Side-chain replacements in a nanobody against a DUF3293 domain-containing protein

The target was a DUF3293 domain-containing protein from a Chromatiaceae bacterium.

Target sequence: MGQVFYLSPSAFSRVEGLMKTYEGIKQLFESGKLAPELIEAYQATHYRVDDPAGSFVLRIGVYSPDLASCHARYDVEHSVYITAWNPFSRQCSSAENAEAENKLNQTVEAMGLVWIPGFGTNPDGEWPGEASLLVLGLDGDGGQRLAHQFSQNAVVGIGLDAIPKLLVCVE

Starting nanobody, numbered sequentially along the chain: EVQLVESGGGVVQPGGSLRLSCVASRIPVGNSWMAWYRQTPGNQRDWLATIYSRDKTVYADSVKGRFTVSRDNAKNTVYLQMNSLRPEDTALYYCRDWNRSYWGQGTLVTVSS

A model of the two together, with the target as the first chain:
């Protein structure tokens, strides 16, 4: 399974020690090796989707019947979950994150795609989380290009099997 | 300052039709996701339909084929055309700006013989 990470606050401090440089992050992803703590963090992260028909949560590697229903309702086969907050996993101010989020929203609108608001959190609720989008009709390649534009190391890609997958976007 | 005002509700016989309107102020409906919901006493609001950018529309199964959402950007208005109405369609109907989470005050539709 192709894996790309999306950090919770507890995992963020552990990753920060390993990934203080762009080169360190790039080497880790290129080797295909992830620390067990990073894998646990990915599996612990809740990717909430706030669809008008009802909210649901995505988990890496877990089949989502709600997402499958969502794809059918919107008549799409692929989607990508992405944030503009905290580029390169650096904590940014609320104002910086709001501006990046607005820019992401505008970019997706210009592509002619529908998006659903979302929010990435950990289950403990101590971290305030990251505003995110589920972009409908965007495949993994498109998601990686969009993430590169917004300096994101990773996105979550979902295809026909409705199983969220982490996609690496370094490079 | 942003307001959404629904109108067009009323009493109608089963099989009848109504058109609801939602007039927005201070936001352009053409650049927003606009959604219709309904609520019966003691229940949560149920989503019915959404109109997105470029007039892409999505409907709940319960109303697909009977209800149509549309908009008129010149009048800054979103419409819900309701056909083949049934007694179970009796509810308070709301429009919502989903992007900004603004709600209207609702318009009552009663379907009874």

All structures and binding outcomes here were computed rather than measured.

1. The first variant carried S53E in CDR2 and was predicted to bind less well than the starting design, which served as the reference. The binder's S53 had made a hydrogen bond to E109, on a target helix. Glutamate put a negative charge beside that acidic side chain, and the binder's R54 also lost contact with target G112. Repulsion between the carboxylates was the likely cause, and the replacement was dropped.

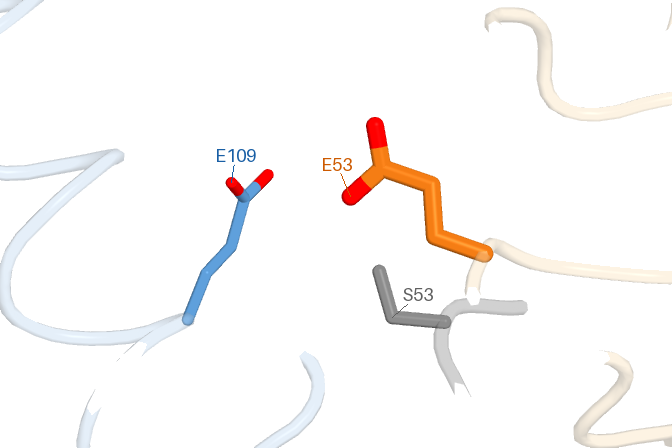
S53E beside target E109, with the old side chain in gray, the new one in orange and target residues in blue. These views use one predicted model apiece and draw its polar contacts as dashes; the text goes by what most predictions agree on, which may be fewer bonds.

2. According to the prediction, S53T together with N99S in CDR3 made the binder no better or worse at holding the target. Threonine kept a hydroxyl and the hydrogen bond to target E109, so its extra methyl group seemed to be tolerated. Neither asparagine nor serine at binder position 99 touched the target consistently. The reference stayed as it was.

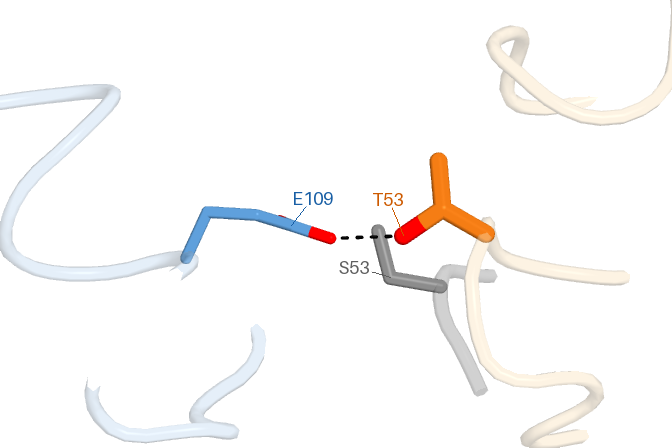
S53T shown with target E109.

3. N99V alone was an affinity-reducing change in the model. Like the asparagine it replaced, valine made no persistent contact with the target, so the contacts did not explain the loss. Since serine had been tolerated in the previous pair, one possibility was that a branched, nonpolar side chain suited this stretch of CDR3 poorly. The valine was not kept.

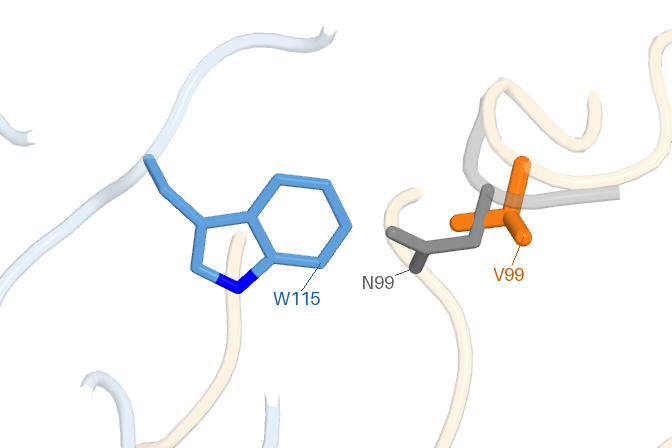
N99V shown with target W115.

4. Introducing W33M in CDR1 left predicted binding about the same. The binder's tryptophan had rested against target strand residues W115 and P117, whereas the flexible methionine lay against P52 in a target loop. The binder's W98 also gained a hydrogen bond to the backbone of target D50. The new contacts may have offset the lost ones, suggesting that the large indole was dispensable. The starting design remained the reference.

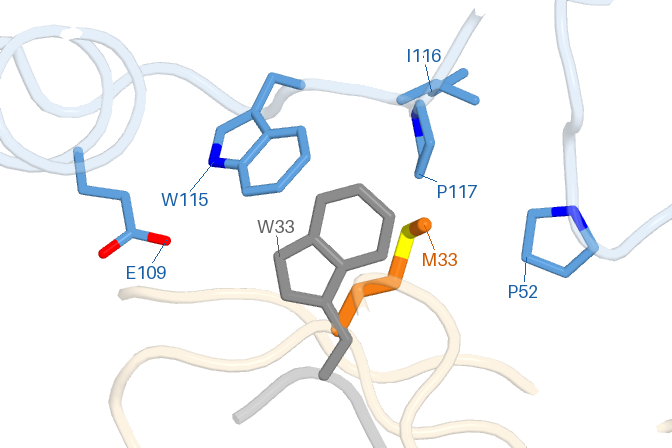
W33M shown with target P52, W115 and P117.

5. Under S53K, computed binding was essentially unaffected. Lysine lay along target E109 and formed a salt bridge in place of the serine's hydrogen bond, and the binder's W98 again bonded to the backbone of target D50. Opposite charges did not add up to a gain, perhaps because ordering a long side chain and stripping water from it cost about as much as the pairing returned. The serine stayed.

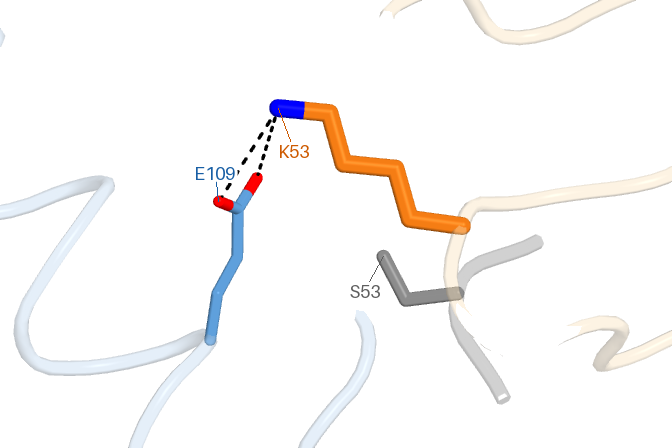
S53K shown with target E109.

6. W33F came out as a loss in predicted affinity. Phenylalanine still touched target W115 but no longer reached P117, and the hydrogen bond between binder S53 and target E109 disappeared. Unlike methionine, it picked up no contact with target P52 in exchange. Keeping an aromatic ring at this position was apparently not enough, and the reference was unchanged.

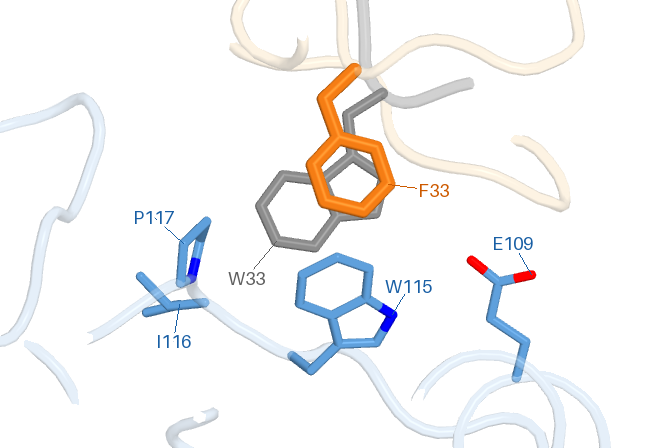
W33F shown with target E109, W115 and P117.

7. The next variant combined W33V with W98F in CDR3, and the pair was predicted to stabilize binding. Phenylalanine covered the same target residues as the old W98: D50, D51, P52 and P117. Valine gave up W33's contacts with target W115 and P117 and made no lasting ones of its own. The binder's S53 also lost its bond to target E109, and its R54 lost contact with G112. The contacts therefore did not account for the gain. Removing bulk may have let the surfaces fit more comfortably, but neither replacement was tested alone, so neither could take the credit. Both were carried forward in the new reference.

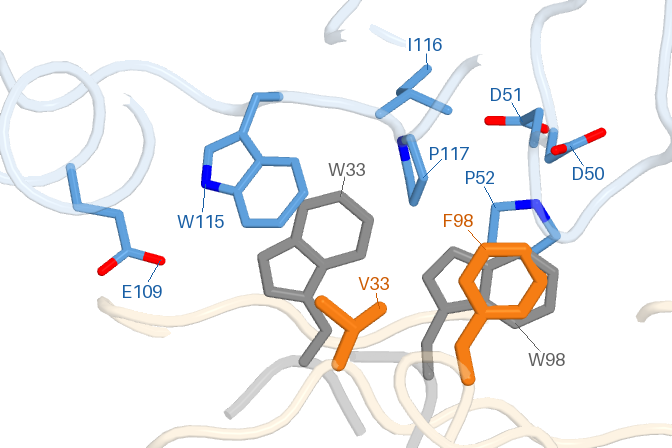
W98F and W33V shown with target D50, D51, P52, W115 and P117.

8. In the model, G30S in CDR1 held the target about as well as the new reference did. Neither glycine nor serine made regular contact with the target. Adding a side chain restricts the backbone angles open to glycine, but the loop appeared to accept this. The replacement was not adopted.

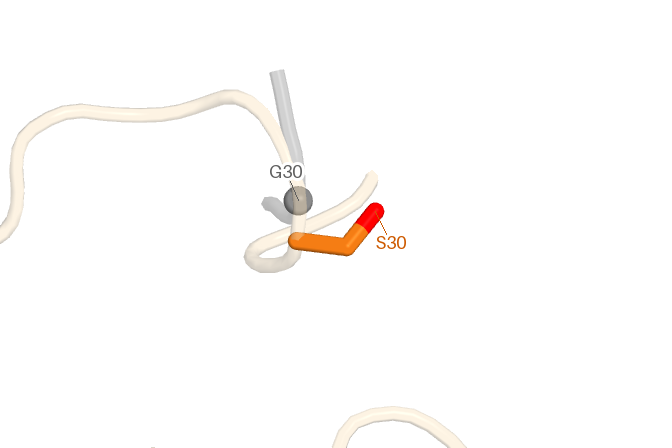
G30S, with no target residue close enough to be drawn.

9. V58H in CDR2 reduced predicted affinity sharply. The binder's valine had sat against R73 and Y74 on a target helix, where a compact hydrocarbon side chain could meet the arginine's aliphatic stem and the tyrosine ring. With histidine, the binder could not be placed reliably on the target, so there were no new contacts to read. A larger, more polar ring may have fitted that spot badly. V58 was retained.

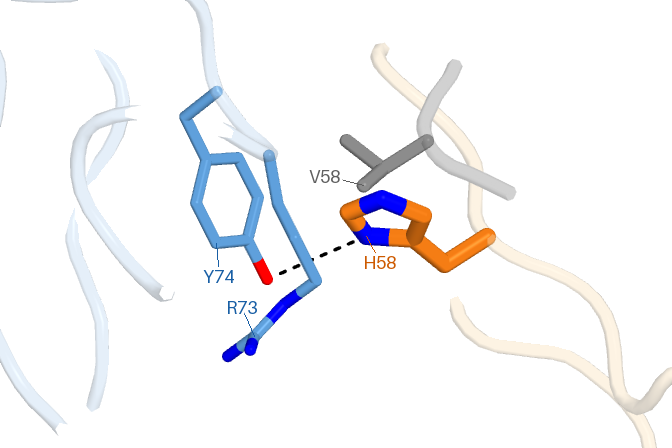
V58H shown with target R73 and Y74.

10. Introducing Y52M in CDR2 greatly lowered predicted binding. The binder's tyrosine had hydrogen-bonded to target Y74 and pressed against both Y74 and V114. The methionine variant gave no trustworthy model of the complex, which left the cause uncertain. A slender, flexible chain may have been a poor shape for this hydrophobic patch. The reference was kept.

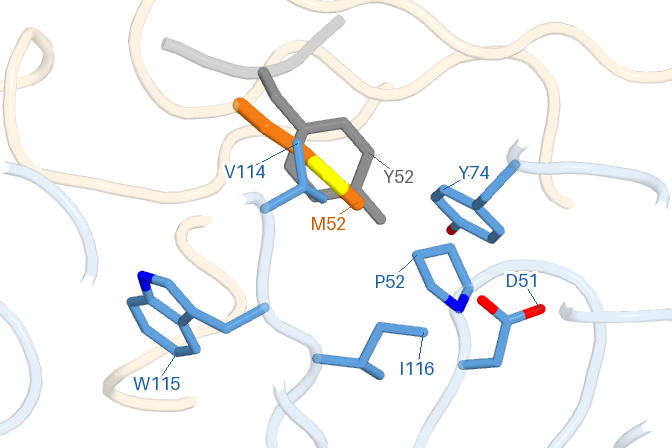
Y52M shown with target Y74, V114 and W115.

11. Under K56R, also in CDR2, modelled binding was much worse. Arginine kept the positive charge and touched target V114 as lysine had, but contacts shifted elsewhere. Binder Y52 traded its hydrogen bond to target Y74 for one to the W115 backbone, binder S53 regained its bond to E109, and binder N99 met W115. Meanwhile, framework Y37 lost its bond to the backbone of target P52, and framework W47 lost contact with target R73. The broader guanidinium group may have nudged the binder toward the target strand at the expense of its framework contacts. The lysine stayed.

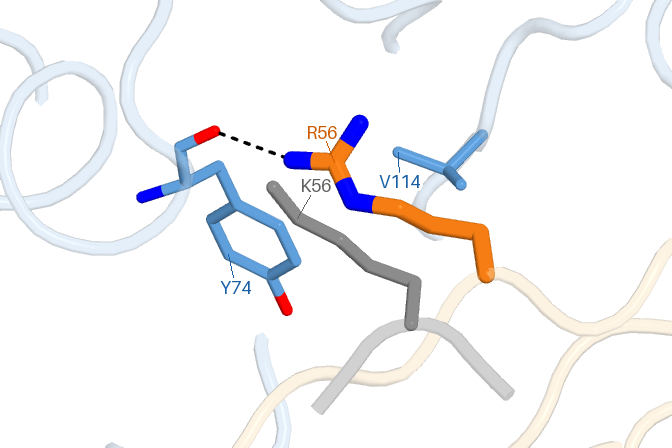
K56R shown with target Y74 and V114.

12. F98M brought a large loss in predicted affinity. The binder's phenylalanine had spanned target D50, D51, P52 and P117, while methionine only grazed P52. Binder V33 and Y52 gained contacts with target W115, including a backbone hydrogen bond from Y52. However, the bonds from binder Y37 to the target P52 backbone and from binder Y52 to target Y74 were lost, as was the contact of binder V58 with target R73. Since tryptophan and phenylalanine had both covered this proline-bearing surface, a flat aromatic face was probably what it needed. F98 remained in the reference.

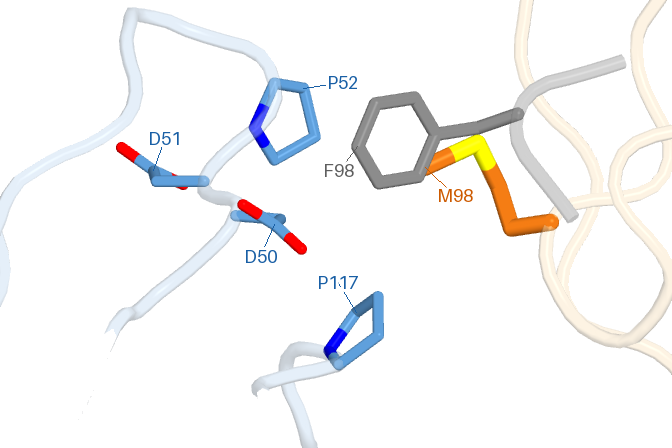
F98M shown with target D50, D51, P52 and P117.

13. K56L was predicted to be strongly destabilizing for binding. The binder's lysine had lain against target V114, a contact that leucine might in principle also make, but no dependable binding arrangement emerged. With arginine also faring badly, neither positive charge nor hydrophobicity alone seemed sufficient. Lysine's slim chain and charged tip may both have mattered, although the contacts could not establish this. K56 was again retained.

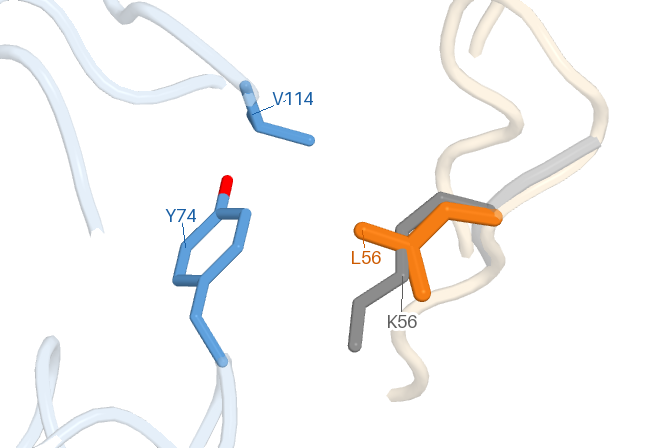
K56L, laid onto the earlier design's pose, shown with target Y74 and V114.

14. According to the prediction, Y52L made the binder better at holding the target. Leucine gave up the hydrogen bond to target Y74 but stayed against Y74 and V114. The binder's V33 now reached target P52 and P117, and its A35 reached target P52, while F98 lost touch with target D51 and P117. A shorter side chain may have let the binder settle closer around the target's P52 loop. Methionine's poor result suggested that leucine's compact, branched shape mattered as well as its hydrophobicity. This variant became the reference.

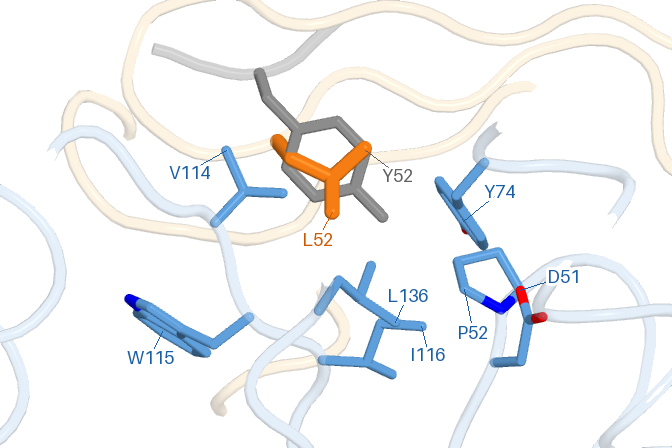
Y52L shown with target P52, Y74, V114 and W115.

15. S53N was an affinity-enhancing change in the model. In the reference, the binder's serine merely touched target E109. Asparagine hydrogen-bonded to E109 and to the backbone of target L113 and W115, and it lay against V114 and W115. An amide can both donate and accept hydrogen bonds, and its reach probably let it link the helix to the strand edge in a way that serine, threonine and lysine had not, although threonine and lysine were tried only in the starting design. The replacement was kept.

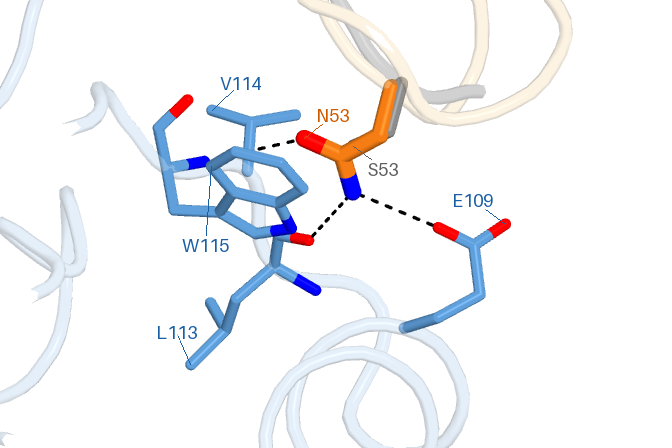
S53N shown with target E109, L113, V114 and W115.

The best design overall carried W33V, Y52L, S53N and W98F. It was predicted to bind far better than the start, and its interface was modelled with confidence.

Final sequence: EVQLVESGGGVVQPGGSLRLSCVASRIPVGNSVMAWYRQTPGNQRDWLATILNRDKTVYADSVKGRFTVSRDNAKNTVYLQMNSLRPEDTALYYCRDFNRSYWGQGTLVTVSS

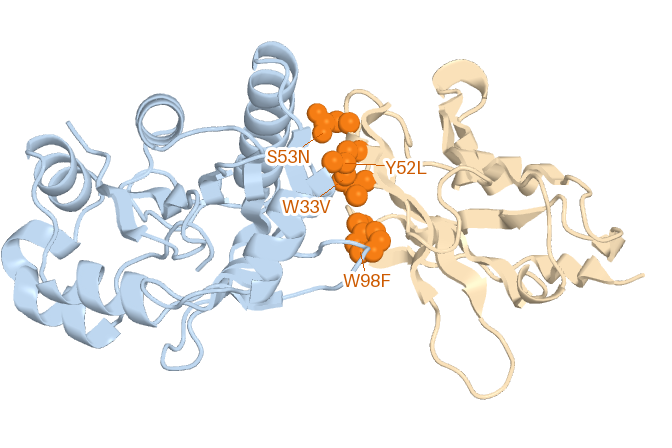
The whole final complex, with the target in pale blue, the binder in pale orange and the side chains that differ from the start as orange spheres.

For this target, the predictions favored a close, largely nonpolar fit around its P52. The binder's V33, A35, Y37, W47, T50 and F98 surrounded that proline, with Y37 also hydrogen-bonding to its backbone. Binder position 98 did best with an aromatic ring. The favored combination paired phenylalanine there with a small valine at 33, which in the final model also reached target W115 and P117.

Against target R73, Y74 and V114, the predictions favored compact, branched hydrophobic residues: leucine at binder position 52 and valine at 58. At 53 they favored a neutral amide able to bond to both target E109 and the nearby backbone. Next to it, binder R54 lay along target E109 and G112 to V114 and bonded to the G112 backbone. Lysine was best left in place at 56, and so was asparagine at 99, which ended up against target W115.

The replacements to avoid, on these predictions, were a negative charge at 53, methionine at 52 or 98, histidine at 58, arginine or leucine at 56, valine at 99, and phenylalanine at 33, at least alongside W98.